# Editing a nanobody against a STAS domain-containing protein

The target is a STAS domain-containing protein from Candidatus Falkowbacteria.

Target sequence: MIKLSRKEIDMHSIPMEERGDIVILRLDGPLDPAHANALQHYLAILLTAGWKKVIIDMNEVSAILSYGCGTLTHLIKEAKQNGMQMKFFGFQPEPKAVLERNNIDKILPCYATEEEAIASFSS

Starting nanobody, numbered sequentially: QVQLQESGGGLVQAGDSLRLSCAASGRTFDLLAMGWFRQAPGKEREFVAGIRLSSGSTHYADFVKGRFTISRDNVKNTVYLQMNSLKPEDTAVYYCAATTFNARKITERLMQYWGQGTQVTVSS

Folding the sequences together gives this model.
Amino acid sequence: MIKLSRKEIDMHSIPMEERGDIVILRLDGPLDPAHANALQHYLAILLTAGWKKVIIDMNEVSAILSYGCGTLTHLIKEAKQNGMQMKFFGFQPEPKAVLERNNIDKILPCYATEEEAIASFSS
Amino acid sequence: QVQLQESGGGLVQAGDSLRLSCAASGRTFDLLAMGWFRQAPGKEREFVAGIRLSSGSTHYADFVKGRFTISRDNVKNTVYLQMNSLKPEDTAVYYCAATTFNARKITERLMQYWGQGTQVTVSS
């Protein structure tokens, strides 16, 4: 019996959690085109469902490819244009260096921890 | 783009069993989780049971553990709620819900699709 297609869909899916009116997306693995497409898909669905506060957990993201930097920039712009606040936390050292080299660390709302990102919606 | 249809509700006596069904149709291959919720008159809708469609793992509200079992039929895109040892306090409208989200917890706000509900009434 073949169950690989649903497992394949689940493998590319992004785990998410609800914290009151905040939803947290937990990325796992490199920010490649597949994960970038999944983020864009989930953002569109979350906007339609009326979510306005989204946090992206970067703790398990081991690499950000050149495509990924452009994707993050686009996601923040799209979220802002639609009244959604999108924030990030937990960049590993190498992905953080990639953001700095590409000068996008200045435009990403980045935090060290989940708690700090959550608290930022209250300040 | 996904339709959910519940069936199997009805009037039963305390101690009886019922099996609810939820058939999913439309673009169902993207669904990652389905679950059952219930709403008694004058109360908020509450989670009953959920299942992850990729792994088959199940989750239950504390008040129904041991009495209810959620299961699925992948061929028919159908999930079931086997309800045993029914009590009058189980009287409610039971709703099926589904989502394409990889939700860590199956919660009402993360469900994208809802059925119309099926009434379960348990008389003493």

All structures are computed, and every binding effect is a prediction drawn from them rather than a measurement.

## Trial 1

In terms of predicted binding, combining p.Asp30Glu, p.Leu31Ile and p.Arg109Tyr is a large step backward from the starting design. Originally, Asp30 in CDR1 grazes target Ile9, the Leu31 backbone hydrogen-bonds to target Arg6, and Arg109 in CDR3 rests against target Trp51. The variant cannot be placed reliably, so its contacts offer no explanation.

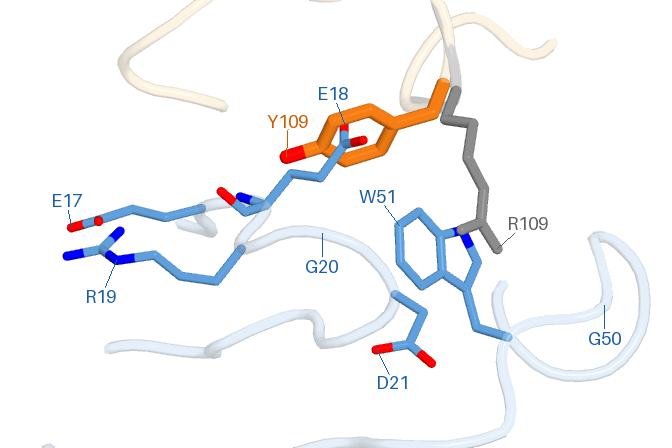
Close-up of p.Arg109Tyr overlaid on the earlier pose, with the old side chain gray, the new one orange, and target residues, including Glu18 and Trp51, blue. In every panel, a dashed line is a polar contact in that particular model; some don't hold up in repeat predictions, and the text doesn't count them.

## Trial 2

The p.Ser54Arg, p.Thr100Phe and p.Thr107Lys variant is predicted to be severely impaired in binding relative to the start. Binder Ser54 (CDR2) and Thr107 (CDR3) originally hydrogen-bond to target Asp10 and Glu18, respectively, while binder Thr100 skims target Tyr42 and Ile45. No dependable complex emerges; the larger replacements may crowd these sites.

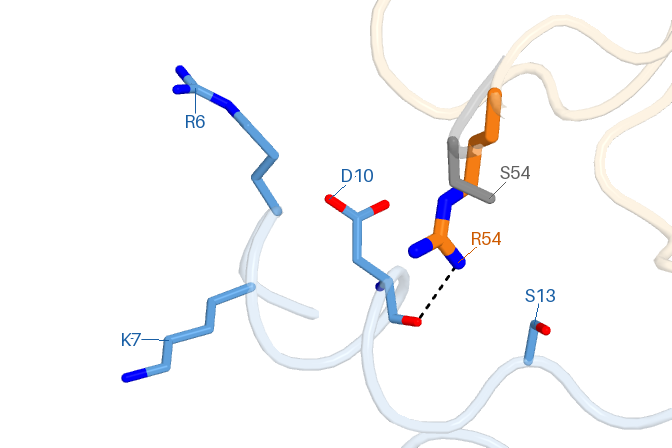
The p.Ser54Arg edit with target Arg6, Asp10 and Ser13.

## Trial 3

Carrying p.Thr28Asp, p.Leu53Glu and p.Asn102Leu, the binder greatly underperforms the starting design in predicted binding. Binder Thr28 and Leu53 originally lie by target Arg6, and binder Asn102 hydrogen-bonds to target Ser13 and the Met16 backbone. Leucine lacks a polar side chain, a possible cost at position 102, but the variant's placement is uncertain.

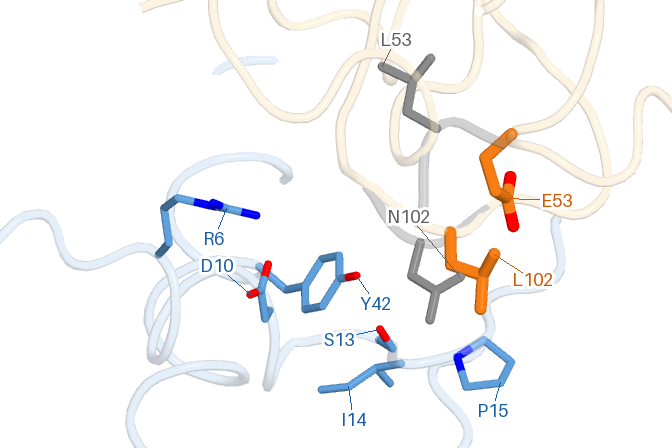
The p.Asn102Leu and p.Leu53Glu edits with target Arg6, Ser13 and Pro15.

## Trial 4

After p.Leu32Val, p.Phe101Gln and p.Arg104Phe, the binder is expected to hold the target far more loosely than the starting design does. Beforehand, binder Leu32 meets target Asp10, binder Phe101 covers target Met16, Tyr42, Ile45 and Leu46, and binder Arg104 forms a salt bridge with target Glu17. The new contacts are unresolved, though glutamine plausibly suits that hydrophobic patch poorly.

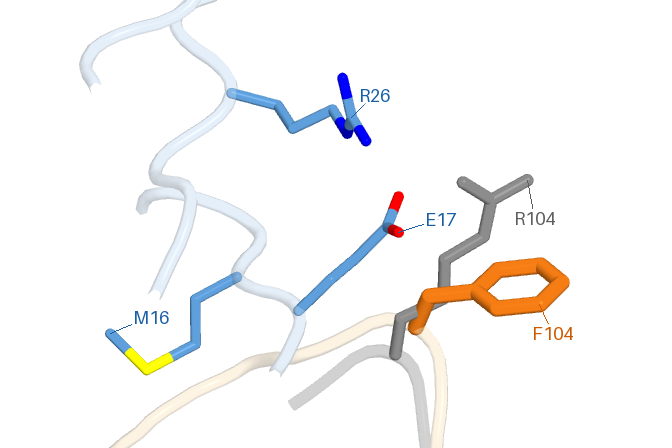
The p.Arg104Phe edit overlaid on the earlier pose, with target Met16, Glu17 and Arg26.

## Trial 5

For predicted binding, combining p.Arg52Ser, p.Ser54Lys and p.Asn102Asp is an improvement over the starting design. Where binder Ser54 hydrogen-bonds to target Asp10, the longer Lys54 bonds to both that residue's backbone and target Ser13. Binder Asp102 preserves the bonds to target Ser13 and Met16, and position 52 makes no lasting contact in either form. Lysine's reach may help, although no edit is isolated. All three carry forward into the best design so far.

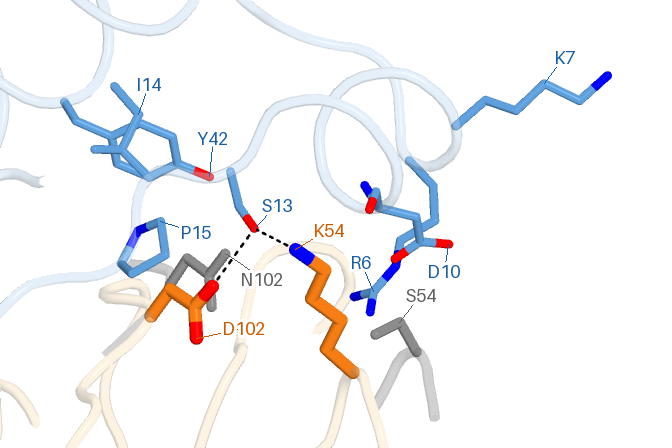
The p.Asn102Asp and p.Ser54Lys edits with target Asp10, Ser13 and Pro15.

## Trial 6

The p.Asp30Gln, p.Thr100Trp and p.Leu110Met variant is heavily impaired in modelled binding relative to the trial 5 design. There, binder Asp30 and Thr100 make only glancing contacts, while binder Leu110 lies against target Glu18 and Trp51. Tryptophan may be too bulky at position 100, but no trustworthy arrangement emerges to show this.

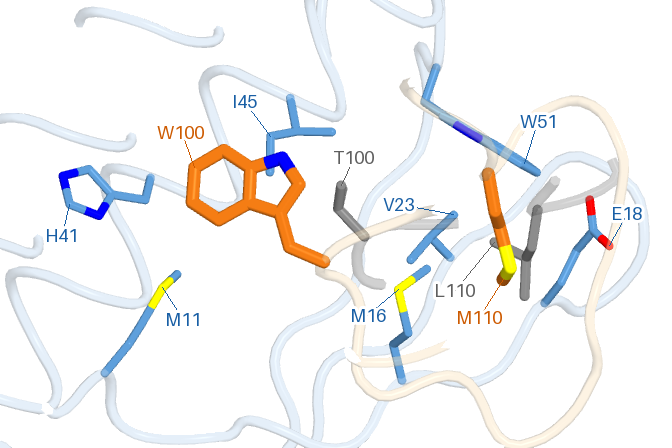
The p.Leu110Met and p.Thr100Trp edits with target Glu18, Ile45 and Trp51.

## Trial 7

With p.Phe101Leu and p.Thr107Ser, the binder underperforms the best design so far in predicted binding. Binder Leu101 still touches target Met16 and Ile45 but trades Leu46 for Tyr42. Binder Ser107 keeps the hydrogen bond to target Glu18 while losing threonine's close packing there. The smaller side chains may fill the interface less well, despite new hydrogen bonds elsewhere.

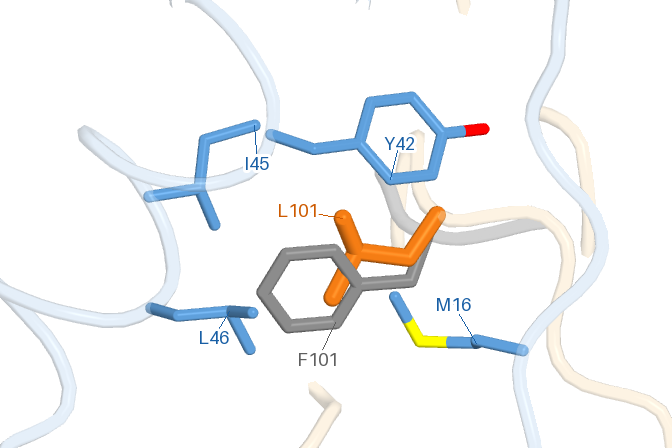
The p.Phe101Leu edit with target Met16, Tyr42, Ile45 and Leu46.

## Trial 8

After p.Phe29Leu and p.Phe101Leu, the modelled binder holds the target far more loosely than the best design so far. Binder Leu101 repeats its trial 7 contacts. In CDR1, Phe29 leans on target Ile9 and bonds through its backbone to target Arg6, whereas Leu29 here makes no sustained contact. Shrinking both aromatic residues may loosen two loops at once.

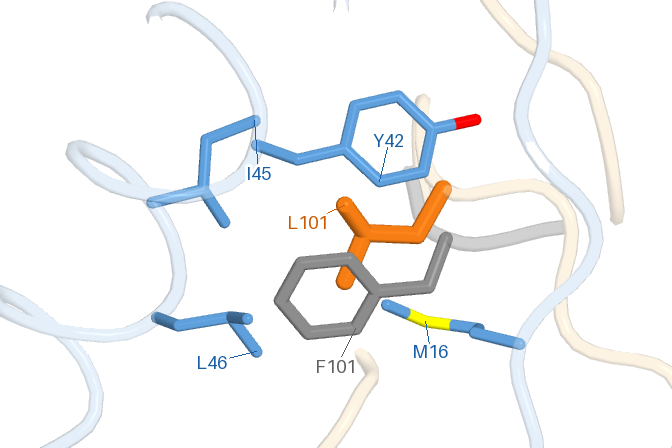
The p.Phe101Leu edit among target Met16, Tyr42, Ile45 and Leu46.

## Trial 9

In computed binding, combining p.Leu32Arg, p.Thr100Ser and p.Arg109Phe is a major step backward from the best design so far. Before editing, binder Leu32 contacts target Ile9, binder Thr100 brushes target Tyr42 and Ile45, and binder Arg109 lies along target Glu18 and Trp51. A charge beside Ile9 could be unfavorable, but the new geometry is undetermined.

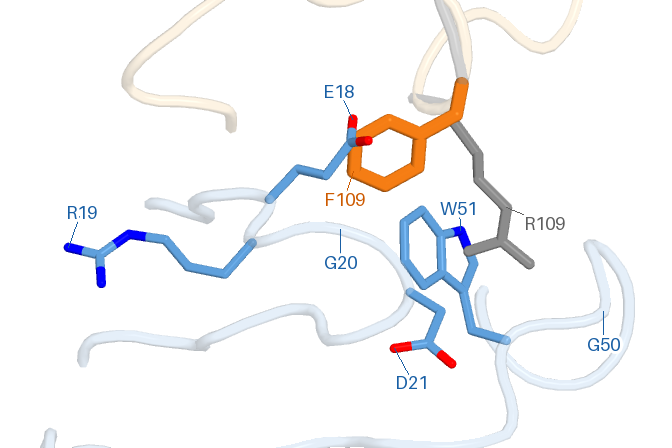
The p.Arg109Phe edit overlaid on the earlier pose, with target Glu18, Asp21 and Trp51.

## Trial 10

The p.Lys54Arg, p.Phe101Leu and p.Asp102Asn variant is strongly impaired in predicted binding against the best design so far. The replaced residues engage target Asp10, the Ser13 loop and the patch around Met16. Binder Leu101 and Asn102 each occur in well-defined complexes, whereas this variant, like the other bearing Arg54, yields none. That casts suspicion on arginine without isolating it.

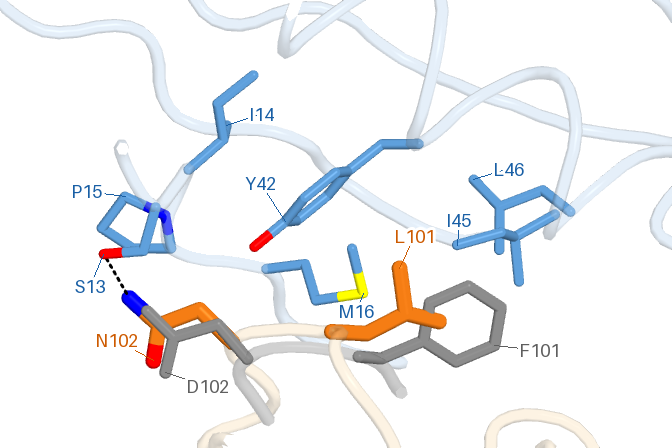
The p.Asp102Asn and p.Phe101Leu edits with target Ser13, Met16 and Tyr42.

## Trial 11

Bearing p.Phe29Tyr and p.Leu32Pro, the binder falls far short of the best design so far in predicted binding. Both original residues sit against target Ile9, in a helix. Proline may distort CDR1, or tyrosine's hydroxyl may suit this nonpolar contact poorly; the model is too uncertain to tell.

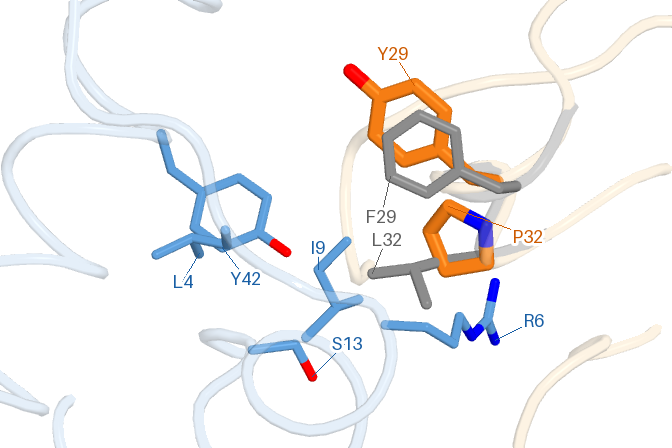
The p.Phe29Tyr and p.Leu32Pro edits overlaid on the earlier pose, with target Arg6 and Ile9.

## Trial 12

After p.Asp30Asn, p.Leu31His and p.Arg104Tyr, the binder is expected to grip much more weakly than the best design so far. Binder Asp30 and Leu31 originally adjoin target Arg6, while binder Arg104 contacts target Pro15, Met16 and Glu17. Tyrosine cannot keep the salt bridge to Glu17, but without a credible complex the cause remains open.

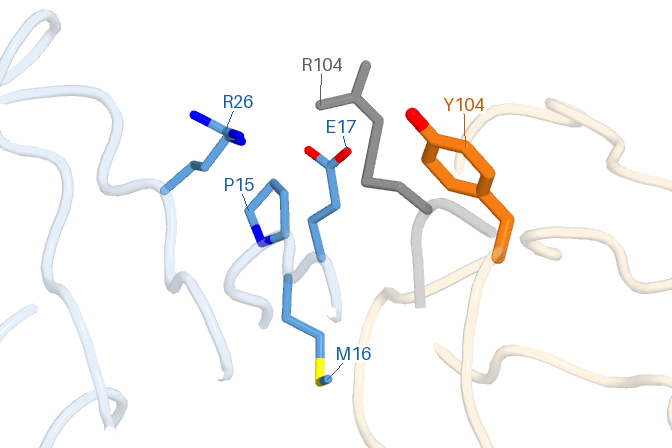
The p.Arg104Tyr edit with target Pro15, Met16 and Glu17.

## Trial 13

In terms of predicted binding, combining p.Phe29Tyr, p.Leu31Thr and p.Arg104His is a large setback from the best design so far, still that of trial 5. The edits again alter CDR1 beside target Arg6 and Ile9, and CDR3 beside target Glu17. No reliable binding mode emerges, and the loops' contributions cannot be separated.

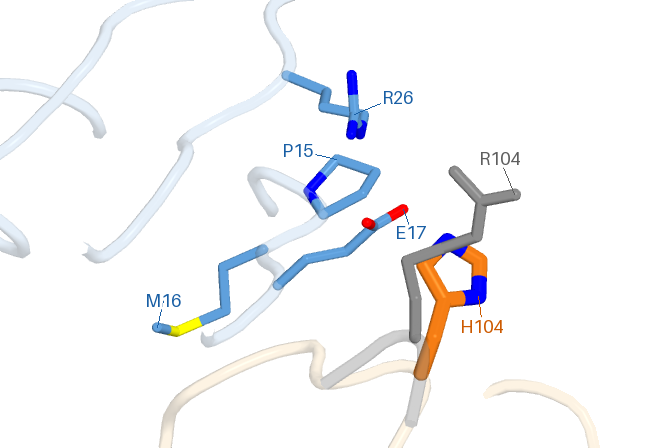
The p.Arg104His edit with target Pro15, Met16 and Glu17.

## Trial 14

The p.Phe29Leu, p.Phe101Leu and p.Ala103Leu variant is improved in predicted binding over the best design so far. Binder Ala103 only grazes target Met16, whereas Leu103 nestles against it, alongside Leu101. Binder Leu29 now engages target Arg6 and Ile9. Only p.Ala103Leu distinguishes this variant from trial 8, so it accounts for the recovery in this background, plausibly because fuller hydrophobic contact steadies the whole interface. All three edits carry forward.

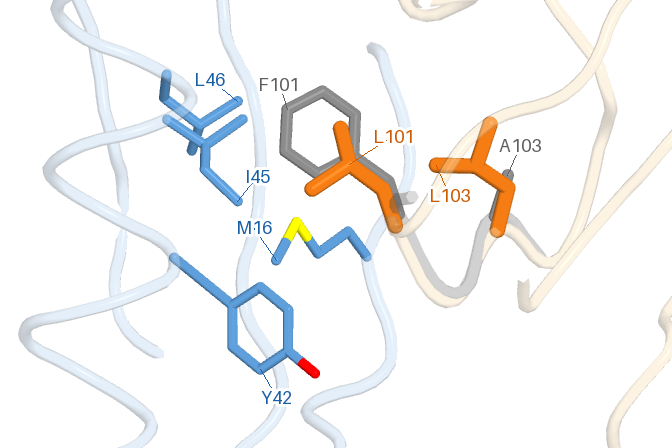
The p.Phe101Leu and p.Ala103Leu edits with target Met16, Tyr42 and Ile45.

## Trial 15

Carrying p.Ser55Asp and p.Thr107Ser, the binder outperforms the trial 14 design in predicted binding. Position 55 in CDR2 makes no persistent contact before or after. Binder Ser107 retains both the hydrogen bond and the packing with target Glu18, while binder Arg104 loses its salt bridge to target Glu17. These contacts do not explain the gain. Both edits are kept.

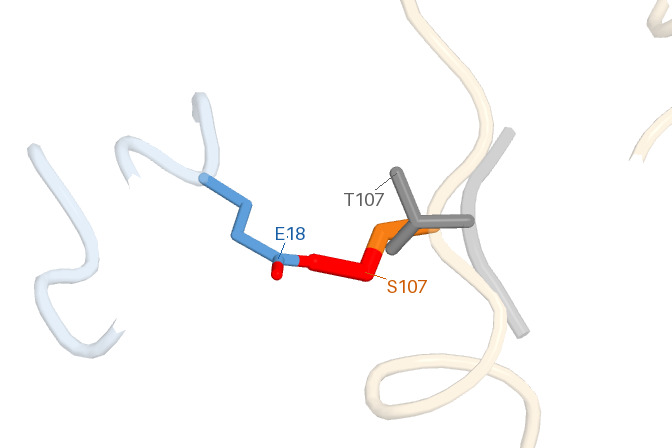
The p.Thr107Ser edit with target Glu18.

## Best design and target preferences

The trial 15 design is best overall, with predicted binding far better than the start. It carries p.Phe29Leu, p.Arg52Ser, p.Ser54Lys, p.Ser55Asp, p.Phe101Leu, p.Asn102Asp, p.Ala103Leu and p.Thr107Ser.

Final sequence: QVQLQESGGGLVQAGDSLRLSCAASGRTLDLLAMGWFRQAPGKEREFVAGISLKDGSTHYADFVKGRFTISRDNVKNTVYLQMNSLKPEDTAVYYCAATTLDLRKISERLMQYWGQGTQVTVSS

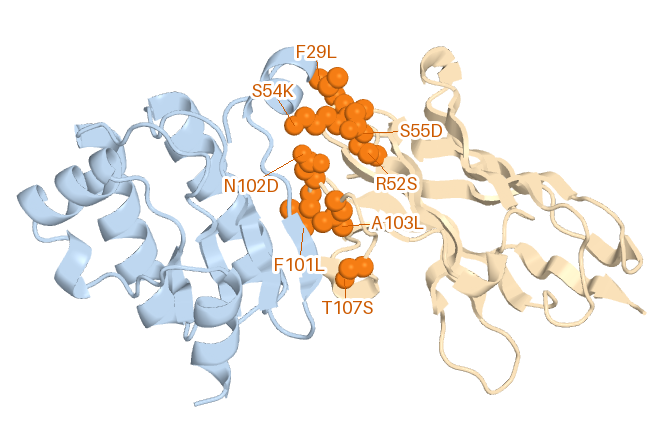
The final complex, with the target pale blue, the binder pale orange, and side chains differing from the start as orange spheres.

The predictions favor hydrophobic binder residues at 29 and 32 against target Ile9, and at 101 and 103 over the target's Met16, Tyr42 and Ile45 patch. Leucines at 29 and 101 feature in a gain only alongside Leu103. Favored polar contacts join binder Lys54 to target Asp10 and Ser13, binder Asp102 to target Ser13, and a small hydroxyl side chain at 107 to target Glu18. Backbone hydrogen bonds to target Arg6 and Met16 persist, as do the contacts of binder Arg109 and Leu110 with target Trp51.

The predictions disfavor combinations placing arginine at binder position 54, aromatics at 100 or 104, glutamine at 101, leucine at 102, or arginine or proline at 32, although none of these is tested alone.